The target was a DUF86 domain-containing protein from Cytophagales.

Target sequence: MKDPAILIRHVLDAIVRKEEYTKELTKVDFENNFLVQDAVLRNIILIDEAAKNIPEEFKQEHAVVEWRKIVGMRNKVVHEYFIIDVETVWNVVQRDLPQLKLTFSKLLNR

Starting minibinder sequence: SPAARRLFDRMLKQARPYIAEQNLSPELARRALSDAERRIARHVAWIMQRRGSGGDASVGGLSDEQAERLLPDYLRDSIDLFLLEEAAQ

Computed backbone of the complex, before any changes:
């Protein structure tokens, strides 16, 4: 079982990596690029799995964080292996990942 | 194609040391590498298809160099996810 701080740092690092490749893209660019779509999707799945591995005690200590929303992130975007809601993935990139980055950065600082 | 083989080999060369750093059993390491190989092959095929169609070099707003840099990050995330899923079983 991994230290929560390590898992949180891992999530932050993954978000920062994906920001490098998405911040200059339009929605149309994203919709036409399977490589970026798949990379972001893997990142979302990784975030979901890492959040599931954070101990419940830690989550209770930091209950201001909406842990259920983070853990459920994968379910927003993946319905079937070959049917991915690309618009929802884009929205996760534009809205949810920046909020998660801010939230987890605060956790590591205090 | 030769270009596809070179890209595949470049990606695979990155995967082996990363998997080795995880200190896995020989069986788990082989499974992690096999999963990575399948995913590398899919991405290489997609890249070659876009290049081979005589298409725009600036596919999806990314240069070929940017796309190639993204593959190593994707690979690490994919290996991490594979291992996290295996540990949960």
């Amino acid at each position: 079982m991994k230290d929560p701080a390590i898992l949180i740092r891992h999530v932050l690092d993954a978000i920062v990596r994906k920001e490098e490749y998405t911040k200059e893209l339009t929605k149309v660019d994203f919709e036409n690029n399977f490589l970026v779509q798949d990379a972001v999707l893997r990142n979302i799945i990784l975030i979901d799995e890492a959040a599931k591995n954070i101990p419940e005690e830690f989550k209770q200590e930091h209950a201001v964080v909406e842990w259920r929303k983070i853990v459920g992130m994968r379910n927003k975007v993946v319905h079937e292996y070959f049917i991915i809601d690309v618009e929802t993935v884009w929205n996760v990139v534009q809205r949810d990942l920046p909020q998660l980055k801010l939230t987890f950065s605060k956790l590591l600082n205090r | 194609s030769p270009a596809a083989r070179r890209l595949f080999d470049r990606m695979l060369k990155q995967a082996r040391p990363y998997i080795a750093e995880q200190n896995l059993s020989p069986e788990l390491a082989r499974r992690a590498l096999s999963d990575a190989e399948r995913r590398i092959a899919r991405h290489v095929a997609w890249i070659m298809q876009r290049r081979g169609s005589g298409g725009d070099a600036s596919v999806g707003g990314l240069s070929d160099e940017q796309a190639e840099r993204l593959l190593p990050d994707y690979l690490r995330d994919s290996i991490d996810l594979f291992l996290l899923e295996e540990a949960a079983q």

All structures and outcomes described here were predicted by computation, and none was verified by measurement.

The first mutant carried D73->Y, at an aspartate in binder helix 3 that lay against target R17. The mutation was predicted to leave binding about as tight as before. The mutant could not be placed reliably on the target, so the tyrosine's contacts were unknown. The starting design remained the template, the best design so far and the basis for the next mutant.

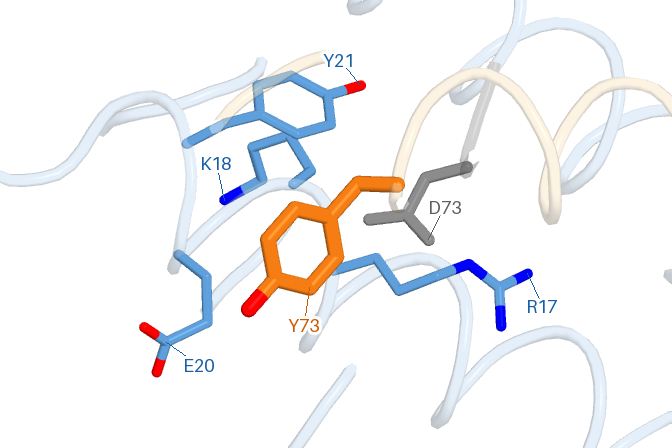
D73->Y, with the old side chain in gray, the new one in orange, and target R17, K18, E20 and Y21 in blue. The close-ups each come from a single predicted structure, whose polar contacts are dashed; the description keeps to bonds found in a majority of the models.

S78->G removed a helix 3 side chain that only grazed target R42. The computed outcome was a decline in binding. No dependable pose emerged, but glycine tends to destabilize helices, which may have mattered more than the small contact.

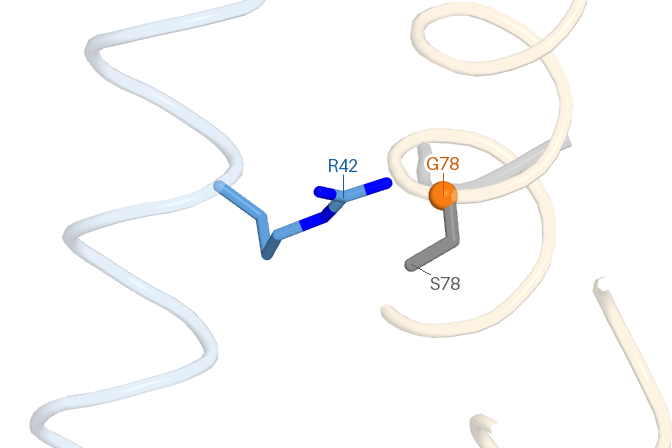
S78->G near target R42, overlaid on the template's pose.

L81->I/E85->D altered a helix 3 leucine that touched target R42, I45, L46 and E49, and a glutamate near the like charge of that same E49. Modelled binding was essentially untouched, and the template stayed. The isoleucine kept all of those contacts except E49, while the aspartate left the charge clash unresolved.

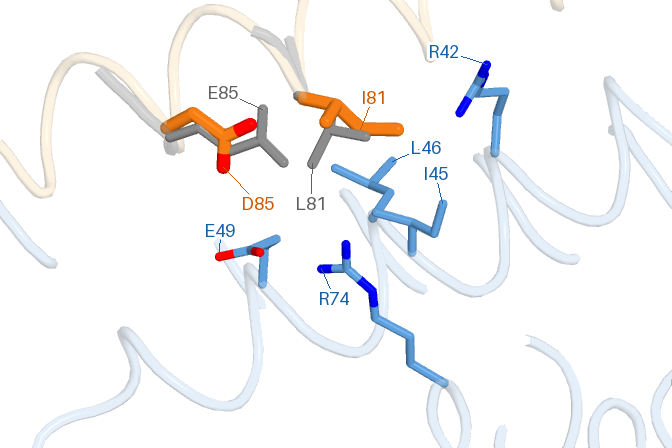
L81->I/E85->D with target R42, I45, L46, E49 and R74.

L70->T replaced a helix 3 leucine nestled against target Y21, L35 and V36. Introducing it lowered the predicted affinity. The bound arrangement was uncertain, though a small, polar threonine probably suited this hydrophobic patch poorly.

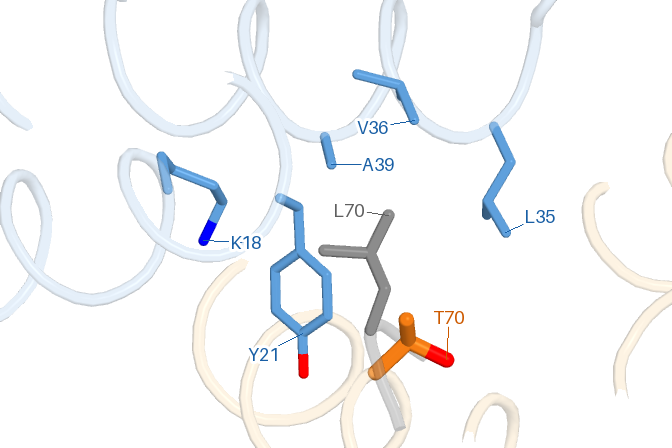
L70->T on the template's pose, with target K18, Y21, L35, V36 and A39.

L71->F/D77->N changed two helix 3 residues: a leucine touching target L35, and an aspartate forming salt bridges with target R17 and K18. The predicted result was weaker binding, with no trustworthy pose. Losing the negative charge was a plausible cause, but its effect could not be separated from that of the bulkier phenylalanine.

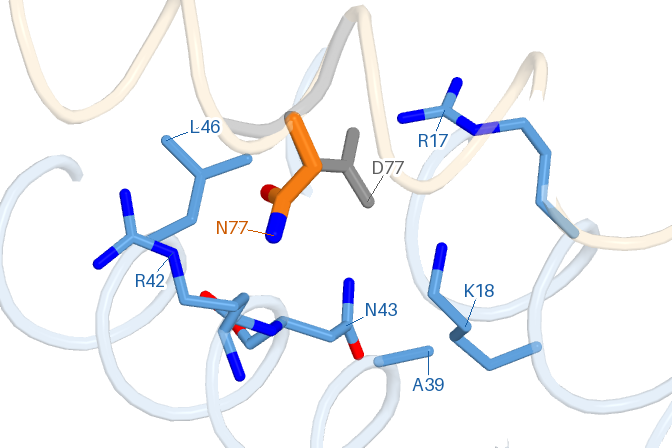
D77->N on the template's pose, with target R17, K18, A39, R42, N43 and L46.

A67->N/L70->V, also in helix 3, replaced an alanine that brushed target L35 and the leucine on target Y21, L35 and V36. In the model, the pair left the binder better at binding, and it became the template. The asparagine hydrogen-bonded to target N33 and rested on L35, while the valine kept target Y21 and L35. Elsewhere, binder D73 gained a salt bridge to target R17, and binder L62 lost touch with target V36. The new hydrogen bond may have helped, although neither mutation was tried alone.

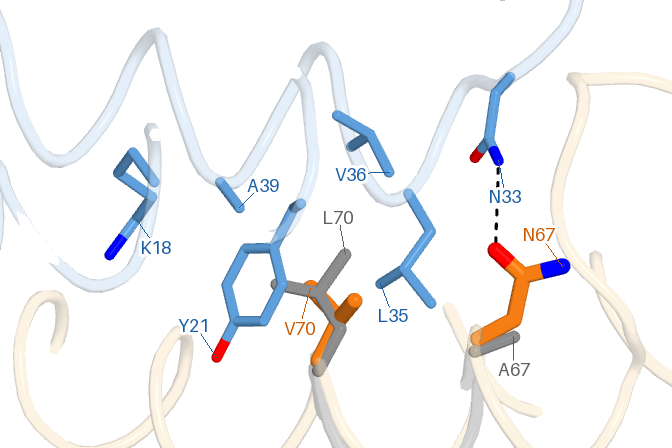
A67->N/L70->V with target K18, Y21, N33, L35, V36 and A39.

Y74->R/L81->W exchanged the helix 3 tyrosine lying across target D38, A39 and R42, and the leucine on target R42, I45, L46 and E49. This mutant was predicted to bind far less tightly, and it found no reliable placement. The arginine may have been repelled by target R42, the tryptophan may have been too large, or both.

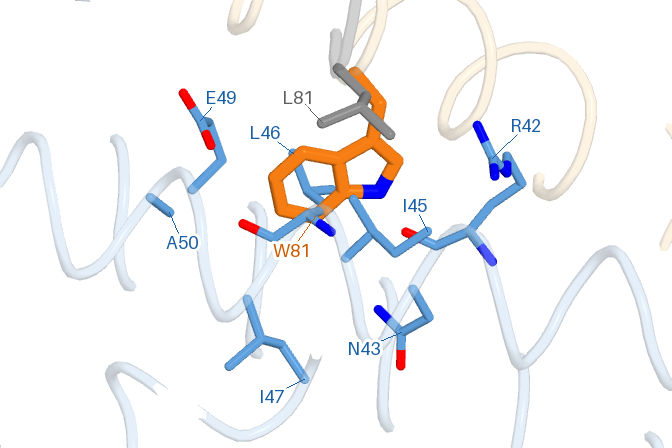
L81->W on the template's pose, with target R42, N43, I45, L46, I47, E49 and A50.

D77->Y replaced the aspartate that paired with target R17 and K18 and touched L46. The computed outcome was a steep decline in binding. The tyrosine's contacts could not be trusted, but both mutants lacking this aspartate had fared worse, suggesting that the target's basic pair favored an acidic partner.

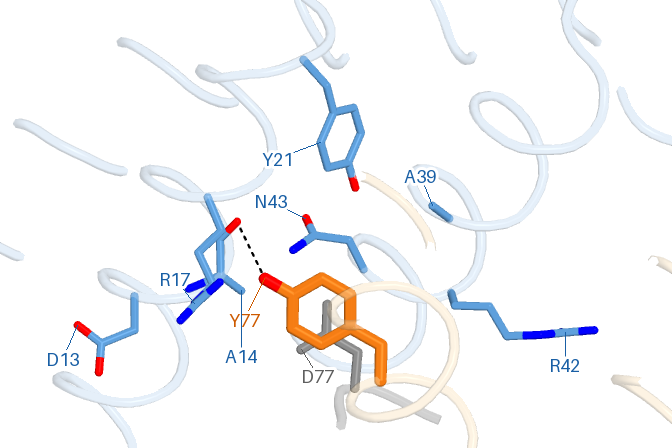
D77->Y with target D13, A14, R17, Y21, A39, R42 and N43.

S53->Q/P72->A changed a serine in helix 2 and a proline in helix 3, neither in regular contact with the target. Predicted binding was greatly improved, and this mutant became the template. Neither new residue engaged the target, although binder D80 now lay against target H10. The contacts hardly explained so large a gain. Removing a proline may have steadied helix 3, and glutamine also favors helices more than serine does, so either could have contributed.

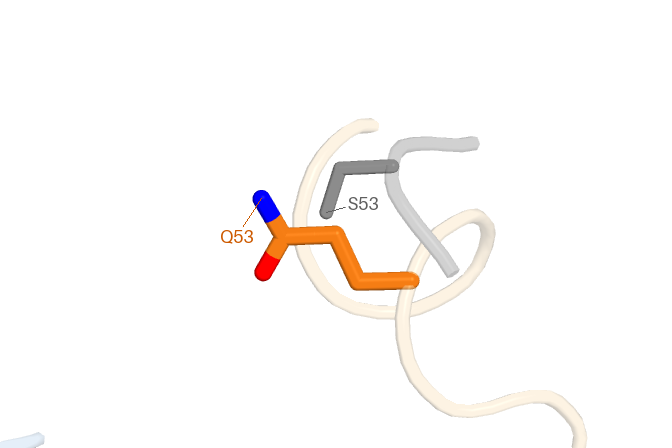
S53->Q, with no target residue near enough to be drawn.

G61->Q added a side chain to a binder loop position that skimmed target L25 and D29. Introducing it kept the predicted affinity about level, and it was not retained. The glutamine touched and hydrogen-bonded to target D29, a gain perhaps offset by the cost of ordering a flexible side chain.

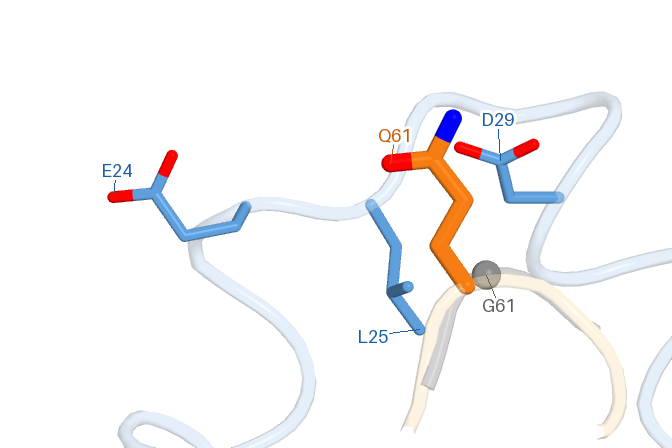
G61->Q with target E24, L25 and D29.

V70->L restored the original leucine where the template's valine touched target Y21, L35 and V36. The modelled result was no real change in binding, so valine stayed. The leucine also reached target A39, and binder R69 settled against target Y21. Either aliphatic residue seemed adequate, which pointed to A67->N as the likelier source of the earlier gain, though the template had changed since.

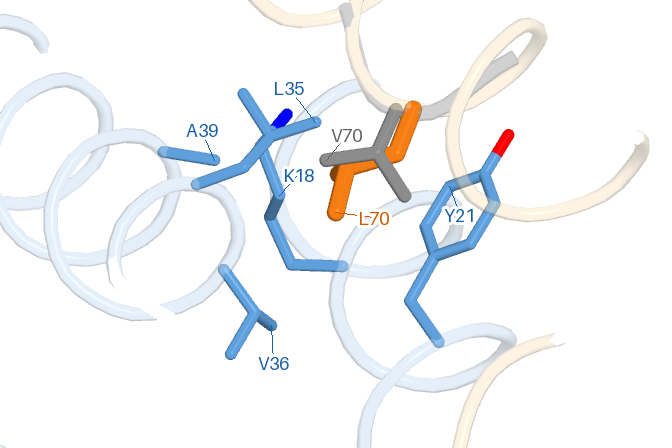
V70->L with target K18, Y21, L35, V36 and A39.

V59->L/L71->A altered a loop valine whose backbone hydrogen-bonded to target N33, and the helix 3 leucine on target L35. In the model, the binder appeared no better or worse, and the template stood. The backbone bond survived, as such bonds often do, while the alanine had no lasting contact. Binder S78 gained a hydrogen bond to target R42, but target D38 lost its packing with binder H43 and its hydrogen bond with binder Y74. Binder L71 seemed dispensable in this combination.

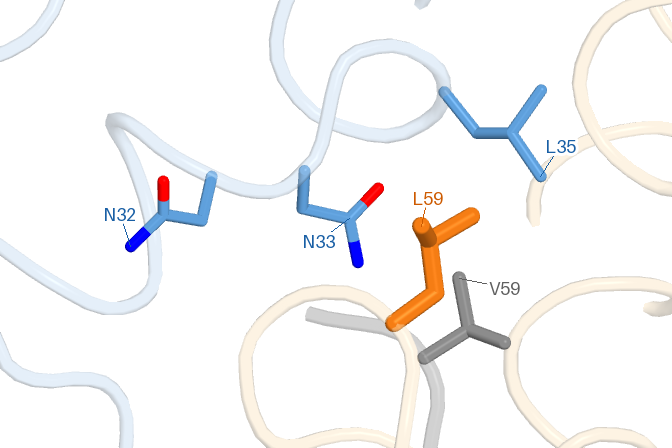
V59->L with target N32, N33 and L35.

V70->W/Y74->I replaced the valine on target Y21, L35 and V36, and the tyrosine that hydrogen-bonded to target D38 and covered D38, A39 and R42. The pair was predicted to leave binding much weaker. The tryptophan spread over target K18, Y21, T22, V36 and A39, while the isoleucine reached only L35 and A39. Binder D73 lost a hydrogen bond to target Y21, and binder L81 came away from target R42. Loss of the tyrosine's contacts, crowding by the tryptophan, or both could have been responsible.

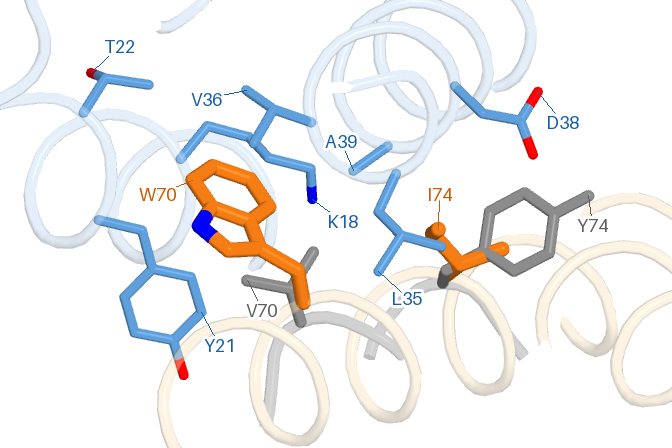
V70->W/Y74->I with target K18, Y21, T22, L35, V36, D38 and A39.

H43->K/D73->Y involved two helices. The helix 2 histidine had touched target F34, L35 and D38, hydrogen-bonding to the last, and the aspartate had a salt bridge to target R17 and a hydrogen bond to Y21. The computed outcome was little change in binding, and neither mutation was kept. The lysine touched target L35 and formed a salt bridge with D38, while the tyrosine lay along target R17, E20 and Y21. Binder Y74 lost its hydrogen bond to target D38, so gains and losses may have cancelled.

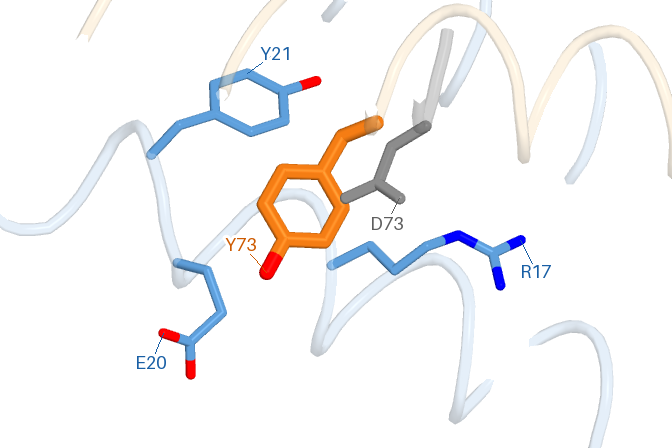
D73->Y with target R17, E20 and Y21.

L81->V shortened the helix 3 side chain resting on target R42, I45, L46 and E49. Predicted binding was improved, and the mutant became the template. The valine kept all but the E49 contact, and may have fitted this site more comfortably. The contacts alone did not explain the gain, since isoleucine, alongside E85->D, had touched the same residues without benefit.

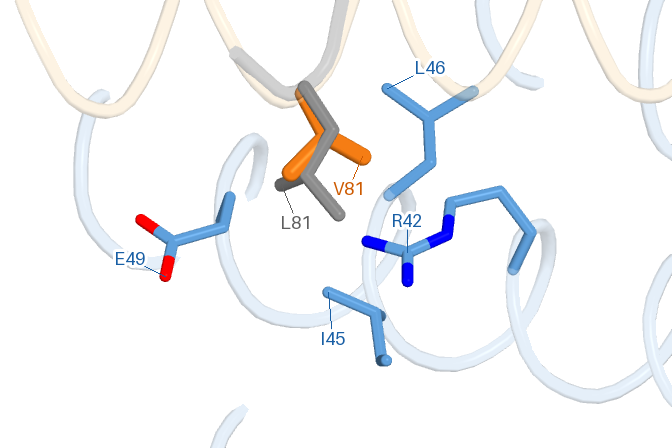
L81->V with target R42, I45, L46 and E49.

G54->S/Y74->A changed a helix 2 glycine with no persistent target contact, and the tyrosine on target D38, A39 and R42. The predicted result was weaker binding. The serine did not engage the target, and the alanine touched only target A39. The binder's own R42 lost its salt bridge to target D38, and binder W46 lost target N33 and L35. Removal of the aromatic ring was the likelier cause.

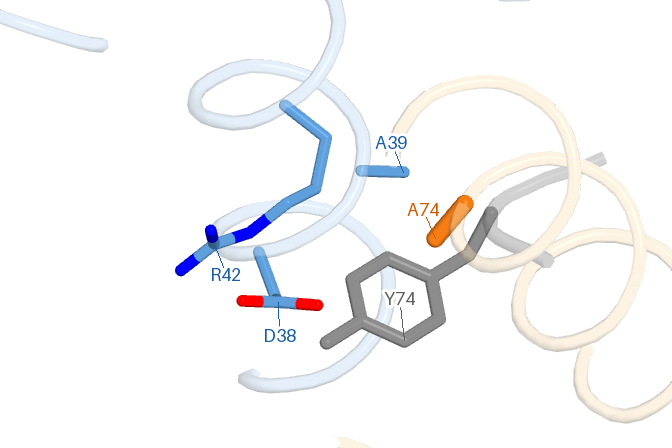
Y74->A with target D38, A39 and R42.

S34->R/E85->R replaced a helix 2 serine outside the interface and the helix 3 glutamate pressed against the like charge of target E49. In the model, binding appeared about the same, so the template held. Binder R34 made no regular contact, while binder R85 formed a salt bridge with target E49 but approached target R42. The reversal probably traded one repulsion for another.

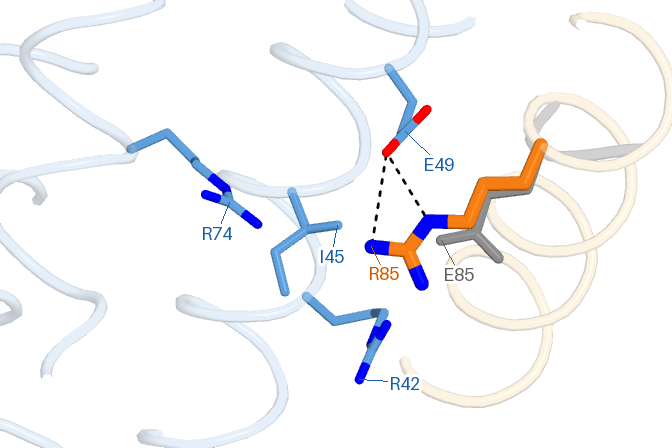
E85->R with target R42, I45, E49 and R74.

Y74->A, on its own, removed the ring that covered target D38, A39 and R42 and hydrogen-bonded to D38. It was predicted to leave binding far weaker. The alanine again reached only target A39, and binder R42 again lost its salt bridge to target D38, while binder H43, W46 and R50 shifted their contacts. This isolated the tyrosine's importance and suggested that it also helped seat helix 2. Why the decline had been milder with G54->S was unclear.

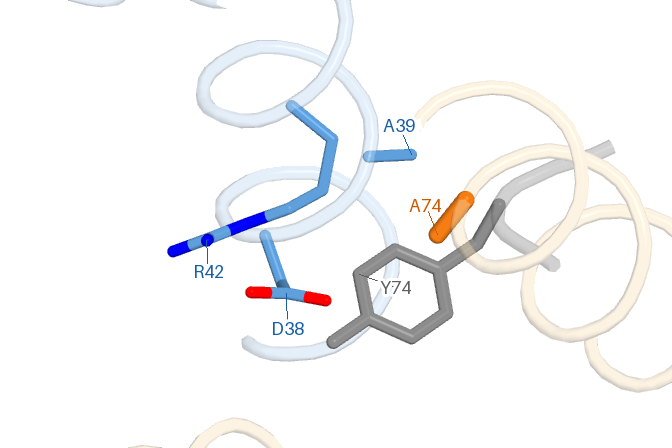
Y74->A alone, with target D38, A39 and R42.

E85->R/E86->V changed the glutamate beside target E49 and its helix 3 neighbor, which had no consistent target contact. The computed outcome was no appreciable change in binding. The arginine again paired with target E49 while sitting near target R42, and the valine stayed off the interface, consistent with the same exchange of charge effects.

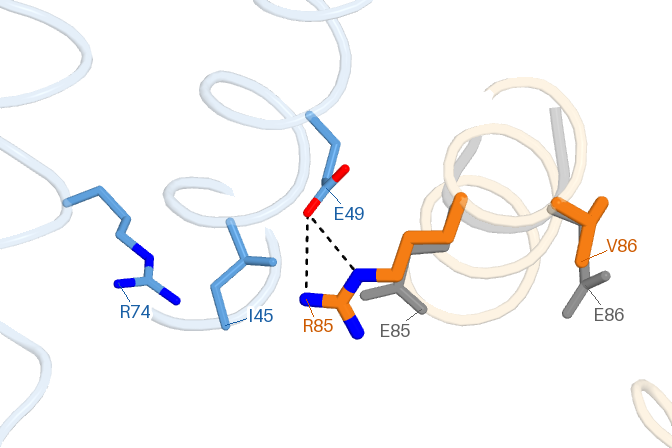
E85->R/E86->V with target I45, E49 and R74.

The best design overall carried S53->Q/A67->N/L70->V/P72->A/L81->V. It was predicted to bind far better than the start, with a confidently modelled interface.

Final sequence: SPAARRLFDRMLKQARPYIAEQNLSPELARRALSDAERRIARHVAWIMQRRGQGGDASVGGLSDEQNERVLADYLRDSIDVFLLEEAAQ

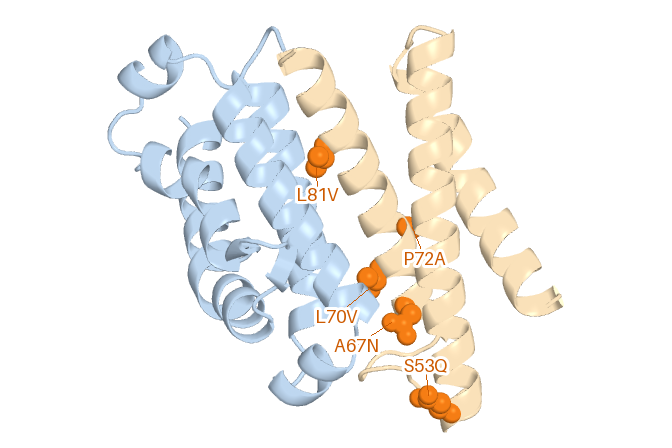
The whole final complex, with the target in pale blue, the binder in pale orange and the side chains that differ from the start as orange spheres.

Overall, the predictions favored an interface carried by binder helix 3, with tyrosine at position 74 against target D38, A39 and R42, and aspartate at 77 facing target R17 and K18. They favored valine or leucine at 70 for target Y21, L35 and V36, a compact valine at 81 for target I45 and L46, and probably asparagine at 67 for target N33. Binder H43, W46 and the loop backbone at 59 and 60 completed the interface around target N33 to D38. Helix-friendly residues at binder 53 and 72 were favored as a pair, despite lying off the interface.

The predictions argued against shrinking binder Y74, replacing D77 with a neutral residue, and placing threonine at 70 or glycine at 78. Tryptophan at 70 or 81 was suspect, though tried only alongside the loss of Y74. Added polar contacts at binder 61 and 85 brought no predicted benefit.